The target is a protein of the LprI family of lysozyme inhibitors, from Pantoea. The site is a surface formed by its helices, where an antibody Fv docks.

Target sequence: MYGSQKKLGEQYAGIVVDTQRNWLKFRDGQCHLEAFAAKEGSNPYDFTTNLCIYRMDTERTAVLKLLPY

Starting antibody: VH: QVQLQQPGAELVKPGASVKLSCKASGYIPHFYFMHWVKQRPGHGLEWIGEILTDKGIANYNEKIQKKATLTADKSSSTAFMQLSSLTSEDSAVYYCARLNVIGSMDVWGAGTTVTVSS VL: DILLTQSPAILSVSPGERVSFSCRASQSVGSDLHWYQQRTNGSPRLLIKYVSTRASGIPSRFSGSGSGTDFTLSINSVESEDIANYYCQQDYSPPITFGSGTKLEIK

The two are predicted to dock like this:
């Protein structure tokens, strides 16, 4: 089953969680900036933010797959 | 576009365990936090924990006696929460959710009502 | 843990009136404060993210303001579909916590 290097694995896991949480805040800020010219709650705003989120999430998933664990 | 599917109800006996599922449908990235939230009748929302999918890394609300174990199966896009040693205080609606996203990405399941009775 | 206190527990207003929901944090949460709506028998739905940014599809009658420890959700003209419980939520520091909730009633 799983086990072995628990303390080292817990340190690594903590960094991954913190990094991903901070990245989500970054993504949200970025997508707000990309939609800044549009009125919040409008269709152009939602369209722009959704495209931005889709793009950034896709790119981030590829980056996370490069992690050793 | 993303939907989270949860079974509607689970009836269990005190002392037993139950494993609740949350199946994501639609397009989602592999690495997202899936959150679990408890709501007892007449009470507010209580965060149980989160799991970073694909890595299987979970964080739990340490203030609450640990009843939950979170897991994920990326091949089926399903997150699980196992509740153990159930008592009547565990009777509640349990939601899975993706929280705190801009746009249309904030998604909640419909919740699973767990009833613990003898 | 960061305690979120919402007041009042119940707001009762007439259609078309302006209402405000208060959320006070036990310590600063910066701008990591979000608002949810939960209708009877429904799941929570995100209304406002990061204090003031409306989520997708949320009508413009909803707005948010505040900073640090004091936050406000406002509905500038209440409609019958707004009957619900409203919760604030913080993710500034684990664990994530929700406010105690405010129930909106229309009279």
């Amino acid at each position: 089953m799983y086990g072995s290097q628990k303390k080292l694995g817990e340190q690594y896991a903590g960094i991954v969680v913190d990094t991903q949480r901070n990245w989500l805040k970054f993504r949200d800020g970025q997508c707000h900036l990309e939609a800044f010219a549009a009125k919040e709650g409008s269709n152009p705003y939602d369209f722009t933010t959704n495209l931005c989120i889709y793009r950034m999430d896709t790119e981030r998933t590829a980056v996370l797959k490069l992690l050793p664990y | 576009q993303v939907q989270l599917q949860q079974p509607g109800a689970e009836l269990v006996k005190p002392g037993a365990s139950v494993k609740l599922s949350c199946k994501a449908s639609g397009y989602i990235p592999h690495f997202y936090f899936m959150h679990w939230v408890k709501q007892r009748p007449g009470h507010g929302l209580e965060w149980i924990g989160e799991i970073l999918t694909d890595k299987g890394i979970a964080n739990y609300n340490e203030k609450i006696q640990k009843k939950a174990t979170l897991t994920a199966d990326k091949s089926s896009s399903t997150a699980f929460m196992q509740l153990s040693s159930l008592t009547s205080e565990d009777s509640a609606v349990y939601y899975c959710a993706r929280l705190n996203v801009i746009g249309s990405m904030d998604v909640w399941g419909a919740g699973t009502t767990v009833t613990v009775s003898s | 843990d960061i305690l979120l206190t919402q007041s009042p527990a119940i707001l009762s207003v007439s259609p078309g009136e302006r209402v405000s929901f208060s959320c006070r944090a036990s310590q600063s949460v910066g701008s990591d404060l979000h608002w949810y709506q939960q209708r009877t028998n429904g799941s929570p739905r995100l209304l406002i993210k990061y204090v003031s940014t409306r989520a997708s599809g949320i009508p413009s009658r909803f707005s948010g303001s505040g900073s640090g420890t004091d936050f406000t959700l406002s509905i500038n003209s209440v409609e019958s579909e707004d009957i619900a419980n409203y919760y604030c939520q913080q993710d500034y520091s684990p664990p994530i916590t929700f406010g105690s909730g405010t129930k909106l009633e229309i009279k």

Heavy- and light-chain residues carry the prefixes H: and L: and are numbered sequentially along each chain; unprefixed residues belong to the target. All structures and binding changes here are computed predictions rather than observations. The starting antibody is the first running best.

## Design 1

H:Ile57Val shortens a side chain resting on Ala13, Val16 and Val17. With it come H:Asn59Ile, which grazes Arg21, L:Thr53Asn, beside Glu40, and L:Lys49Glu, at a framework position without steady contact.

The set is predicted to impair binding, and no reliable pose emerges. Valine may cover the hydrophobic patch less well, but no mutation can be singled out.

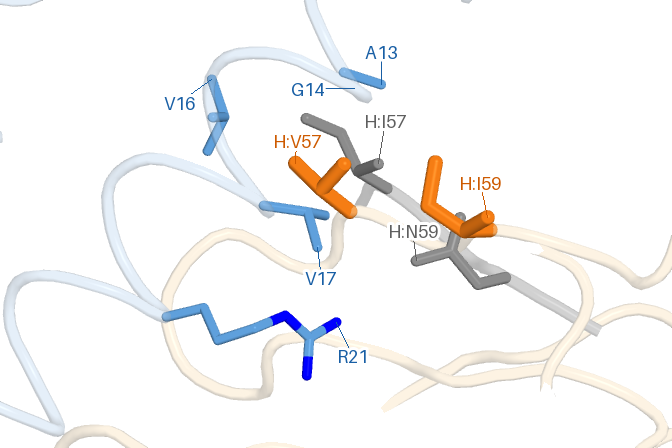
H:Ile57Val and H:Asn59Ile near Ala13, Val16, Val17 and Arg21, with old side chains gray, new ones orange and target residues blue. In every panel, a dashed line is a polar contact in that particular model; the discussion ignores those that don't recur across predictions.

## Design 2

H:Leu52Gly removes a side chain lying against Gln20, H:Gly103Thr adds one at the edge of Thr49 and Asn50, and H:Tyr32Ile changes a residue with no stable contact.

Together they are predicted to diminish binding. The docking is too uncertain to show why.

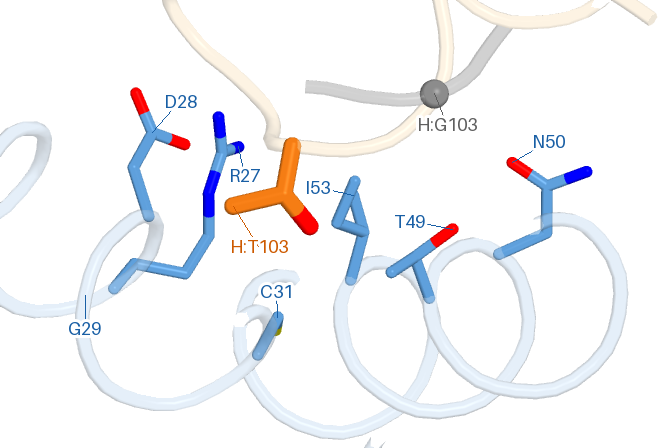
H:Gly103Thr laid onto the earlier pose, near Asp28, Thr49 and Asn50.

## Design 3

H:Ser104Ala removes a hydroxyl that hydrogen-bonds to Asn50.

This single change is predicted to impair binding. The model settles on no trustworthy pose, but since alanine cannot make that bond, it plausibly helps anchor the starting arrangement.

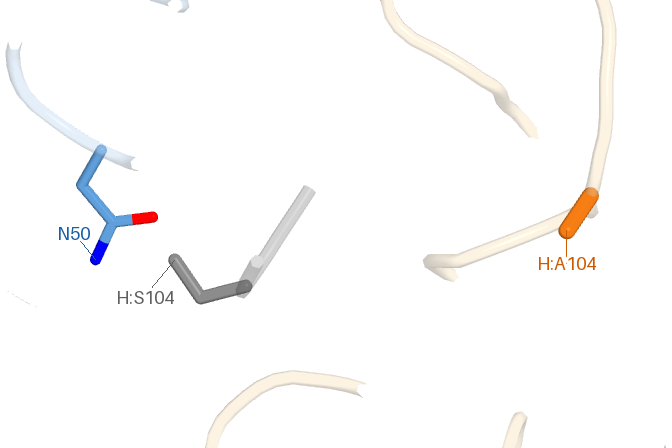
H:Ser104Ala laid onto the earlier pose, beside Asn50.

## Design 4

H:His30Thr alters a contact with Thr61, and H:Ile57Leu one with Ala13, Val16 and Val17. H:Asn100Leu and L:Arg54Leu replace residues that only skim Asp28 and Glu40–Gly41, respectively.

The combination is predicted to diminish binding. Without a dependable pose, the cause stays open.

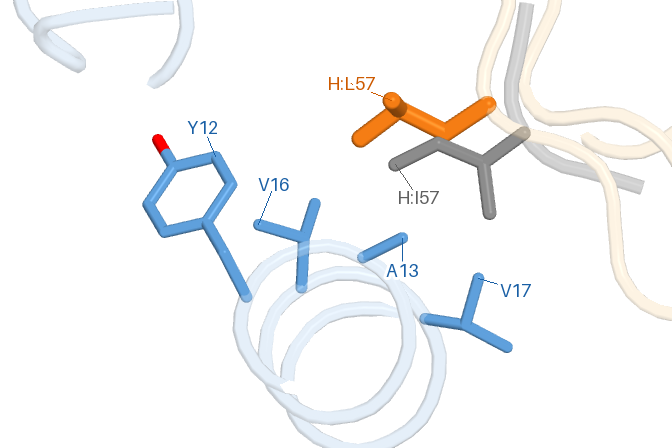
H:Ile57Leu near Ala13, Val16 and Val17.

## Design 5

H:His30Trp enlarges the ring that sits against Thr61.

Predicted binding is essentially unchanged, so the mutation is dropped. Tryptophan keeps Thr61 and reaches Lys65, suggesting room for bulk but little reward for it.

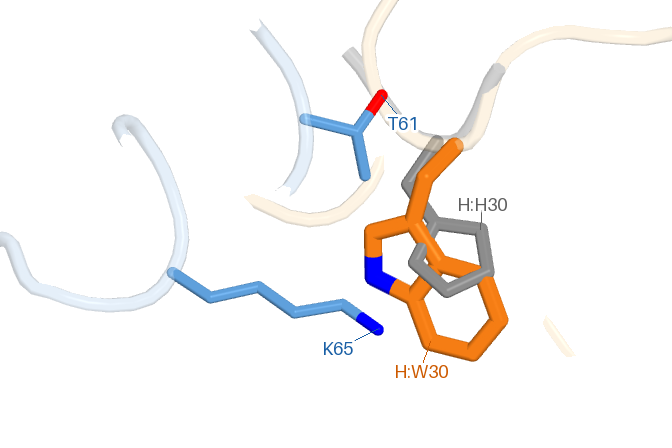
H:His30Trp with Thr61 and Lys65.

## Design 6

H:Lys55Leu replaces a lysine that lies along Leu67 and Tyr69 and hydrogen-bonds to the Tyr69 backbone. H:Ile102Gly removes a side chain pressed against Asp28, and L:Arg54Leu changes a marginal contact with Glu40 and Gly41.

These mutations are predicted to boost binding, and all three enter the running best. The H:Gly102 backbone now hydrogen-bonds to Asp28, while the new leucines only brush Val16 and Glu40, and H:Pro29 leaves Asp57. A backbone bond may suit the carboxylate better than a hydrocarbon side chain does, though the credit cannot be divided.

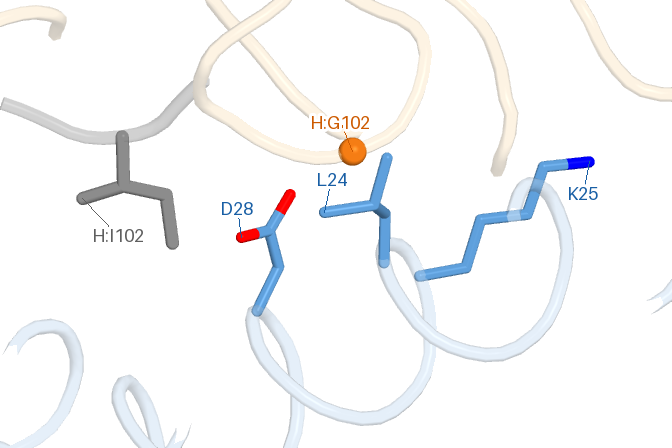
H:Ile102Gly near Leu24, Lys25 and Asp28, with the old binder laid onto the new pose.

## Design 7

H:Gly103Phe puts an aromatic ring at a CDR-H3 position that currently makes no steady contact.

It is predicted to improve binding and is carried forward. The ring settles against Asp28, His32 and Tyr45, and L:Ser56 gains a hydrogen bond to Asp46. A broad, flat side chain probably covers surface that glycine leaves unused.

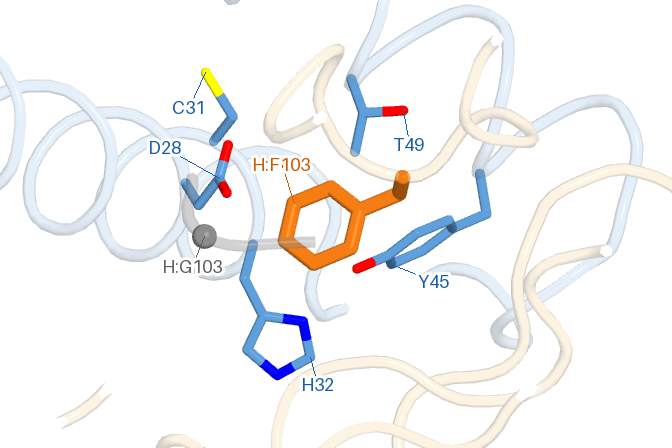
H:Gly103Phe among Asp28, His32 and Tyr45, with the old binder laid onto the new pose.

## Design 8

H:Phe31Leu replaces a ring on Thr61 and Leu64, and H:Phe103Ile the ring on Asp28, His32 and Tyr45. H:Leu55Gly removes a side chain now resting on Tyr69, while L:Ser52Asp changes a faint contact with Glu40.

This design is predicted to impair binding. H:Leu31 finds Trp23, Asp57 and Arg60 but loses Thr61, H:Ile103 trades Tyr45 for Thr49 and Ile53, and the salt bridge from L:Asp32 to Lys25 disappears. The smaller side chains may fit less snugly, but none is tested alone here.

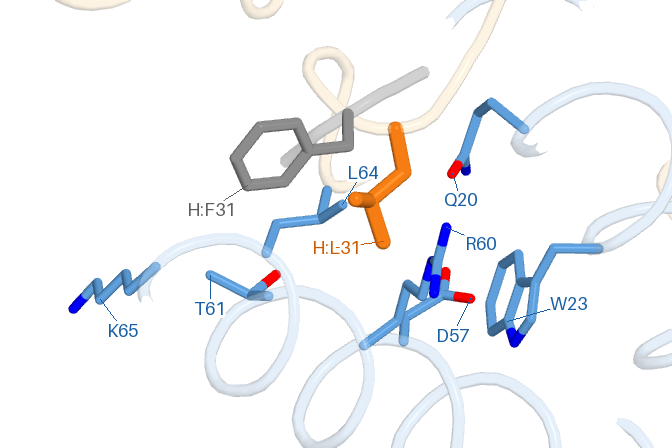
H:Phe31Leu near Trp23, Asp57, Arg60, Thr61 and Leu64.

## Design 9

H:Leu52Glu introduces a charge where leucine lightly touches Val16 and Gln20.

Alone, it is predicted to diminish binding. Glutamate rests against Gln20 and the pose shifts: CDR-H1 gains contacts with Asn50, Ile53 and Asp57 but loses others with Thr61, Gln20 and Arg27. In this background, the exchange appears unfavorable.

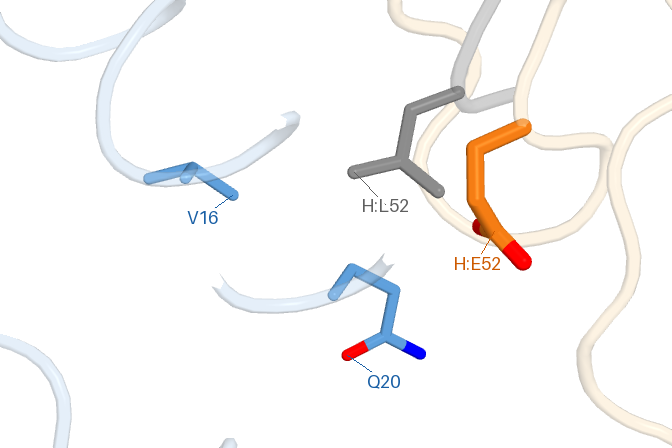
H:Leu52Glu beside Val16 and Gln20.

## Design 10

H:Glu50Tyr removes a salt bridge with Arg21. H:Gly102Asp adds an acid where glycine skims Arg27, Asp28 and Ile53, and L:Thr53Ala trims a contact with Glu40.

The trio is predicted to impair binding severely, and no credible pose remains. Losing the charge pair and placing an acid near Asp28 are both plausible causes.

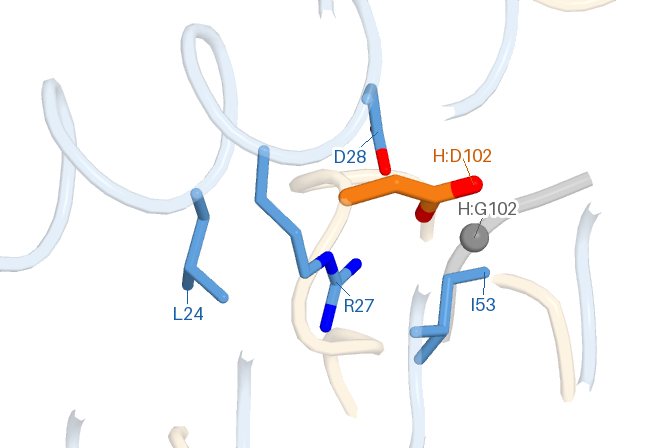
H:Gly102Asp laid onto the earlier pose, near Arg27, Asp28 and Ile53.

## Design 11

H:His30Lys changes the residue on Thr61. The other mutations affect light contacts: H:Leu52Glu near Val16 and Gln20, H:Val101Asn near Arg27 and Ile53, and L:Pro94Val near Arg21.

The four are predicted to boost binding and become part of the running best. In a shifted pose, H:Asn101 hydrogen-bonds to Asp28 and the Leu24 backbone, H:Lys30 adds Asp57, and H:Phe31 gains Trp23 and a backbone bond to Arg27. H:Glu52 meets Gln20, while H:Tyr32 loses its bonds to Arg27 and Asp57. Asparagine's amide, which bonds in ways valine's side chain cannot, is a likely contributor. Given Design 9, the other mutations either outweigh the glutamate's cost or accommodate it.

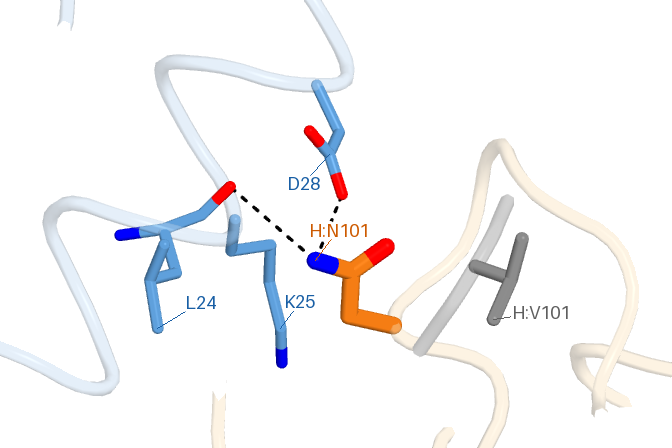
H:Val101Asn near Leu24 and Asp28, with the old binder laid onto the new pose.

## Design 12

H:Phe31Trp enlarges a ring nestled among Trp23, Asp57, Arg60, Thr61 and Leu64. H:Asp54Tyr changes a residue without steady contact, and H:Ser104Asn one that now only grazes Asp28.

The changes are predicted to diminish binding sharply. Tryptophan adds contact with Gln20 and hydrogen bonds to Asp57 and Thr61, yet H:Glu52 and H:Leu55 both lose Gln20, and H:Leu55 also loses Leu64. The larger ring may crowd out CDR-H2, although the other mutations could contribute.

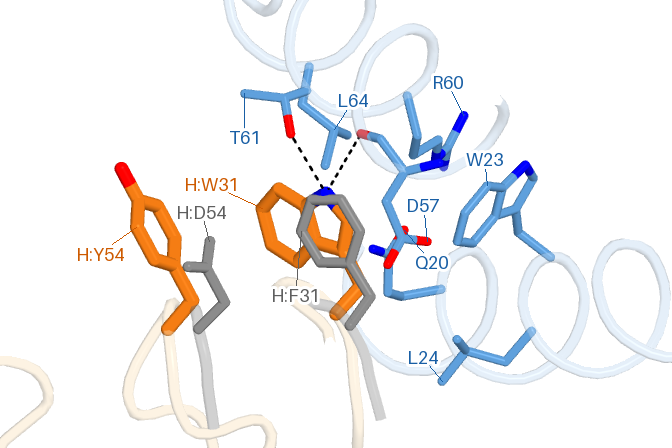
H:Phe31Trp and H:Asp54Tyr, with Gln20, Trp23, Asp57, Thr61 and Leu64.

## Design 13

H:Ile57Leu reshapes the side chain on Val16 and Val17. H:Leu99Gly and H:Met105Leu alter residues with no lasting target contact.

Binding is predicted to stay about level, and the running best stands. Leucine keeps both valines, so this patch seems to accept either isomer. Elsewhere, gains and losses may cancel: H:Gly102 bonds to Asp28, for instance, while H:Asn101 stops doing so.

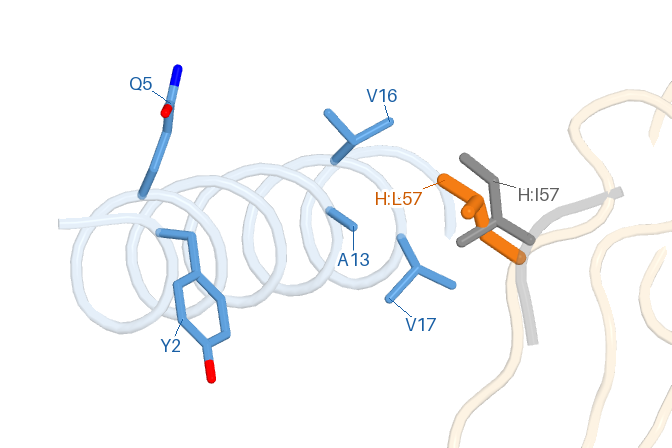
H:Ile57Leu beside Val16 and Val17.

## Design 14

H:Phe31Leu, now by itself, replaces the ring among Trp23, Asp57, Arg60, Thr61 and Leu64.

It is predicted to impair binding greatly. Leucine no longer reaches Thr61 or Leu64, H:Lys30 stops resting on Asp57, and H:Asn101 loses its bond to Asp28. Hydrophobicity alone seems insufficient: phenylalanine's size and flat shape probably let it span this pocket.

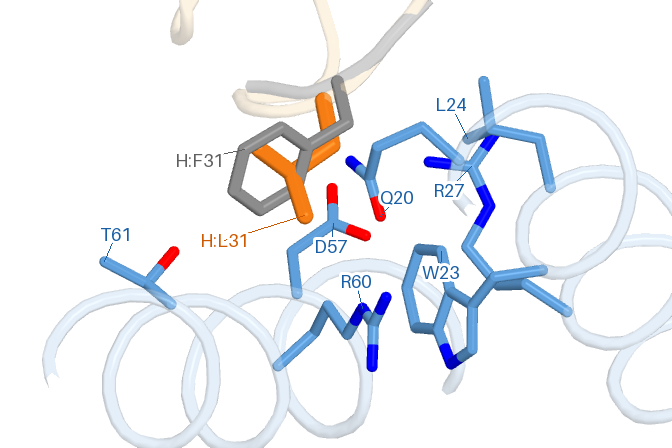
H:Phe31Leu with Trp23, Asp57, Arg60 and Thr61.

## Design 15

H:Leu55Phe enlarges a side chain lying on Gln20 and Leu64.

The swap is predicted to diminish binding. The ring keeps Leu64 but exchanges Gln20 for Val16, and H:Ile57 gains Ala13. These contacts do not clearly explain the loss, though leucine may fit the space better.

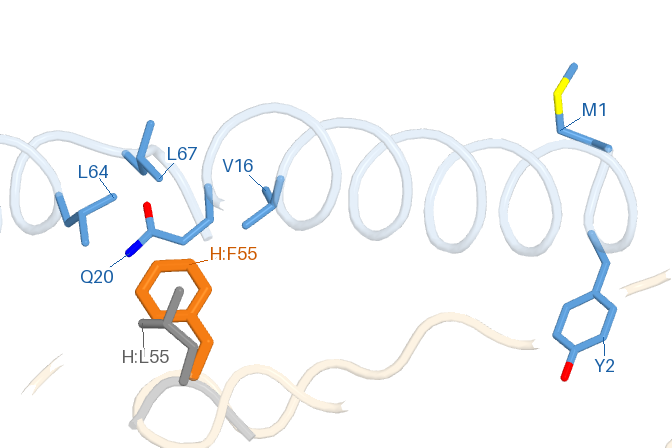
H:Leu55Phe near Val16, Gln20 and Leu64.

## The resulting antibody

The overall best is Design 11, which carries H:His30Lys, H:Leu52Glu, H:Lys55Leu, H:Val101Asn, H:Ile102Gly, H:Gly103Phe, L:Arg54Leu and L:Pro94Val. It is predicted to improve binding greatly over the start, with moderate confidence in the modelled interface.

Its sequence: VH: QVQLQQPGAELVKPGASVKLSCKASGYIPKFYFMHWVKQRPGHGLEWIGEIETDLGIANYNEKIQKKATLTADKSSSTAFMQLSSLTSEDSAVYYCARLNNGFSMDVWGAGTTVTVSS VL: DILLTQSPAILSVSPGERVSFSCRASQSVGSDLHWYQQRTNGSPRLLIKYVSTLASGIPSRFSGSGSGTDFTLSINSVESEDIANYYCQQDYSVPITFGSGTKLEIK

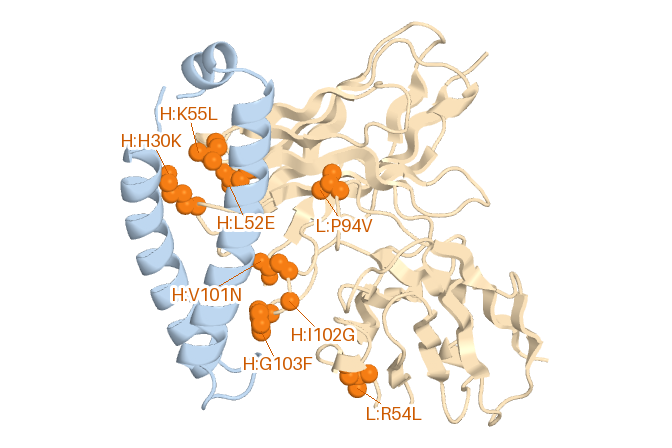
The whole final complex, with the target pale blue, the binder pale orange and side chains that differ from the start as orange spheres.

The predictions favor an interface carried by the heavy chain, with two phenylalanines best supported by single mutations: H:Phe31 spanning Trp23 to Leu64, and H:Phe103 against Asp28 and His32. Around them, the favored design places hydrophobic H:Phe33 and H:Ile57 over Val17 and its neighbors, H:Leu55 on Gln20 and Leu64, and acidic H:Glu50 opposite Arg21. Near Asp28 it pairs a hydrogen-bonding H:Asn101 with a small H:Gly102, though each arrived with other mutations.

The predictions argue against leucine at H:31 and phenylalanine at H:55. Less certainly, they also disfavor tryptophan at H:31, an acid at H:102 and loss of the Arg21 salt bridge. Here a side chain that fits alongside its neighbors appears to matter more than one that simply adds contacts.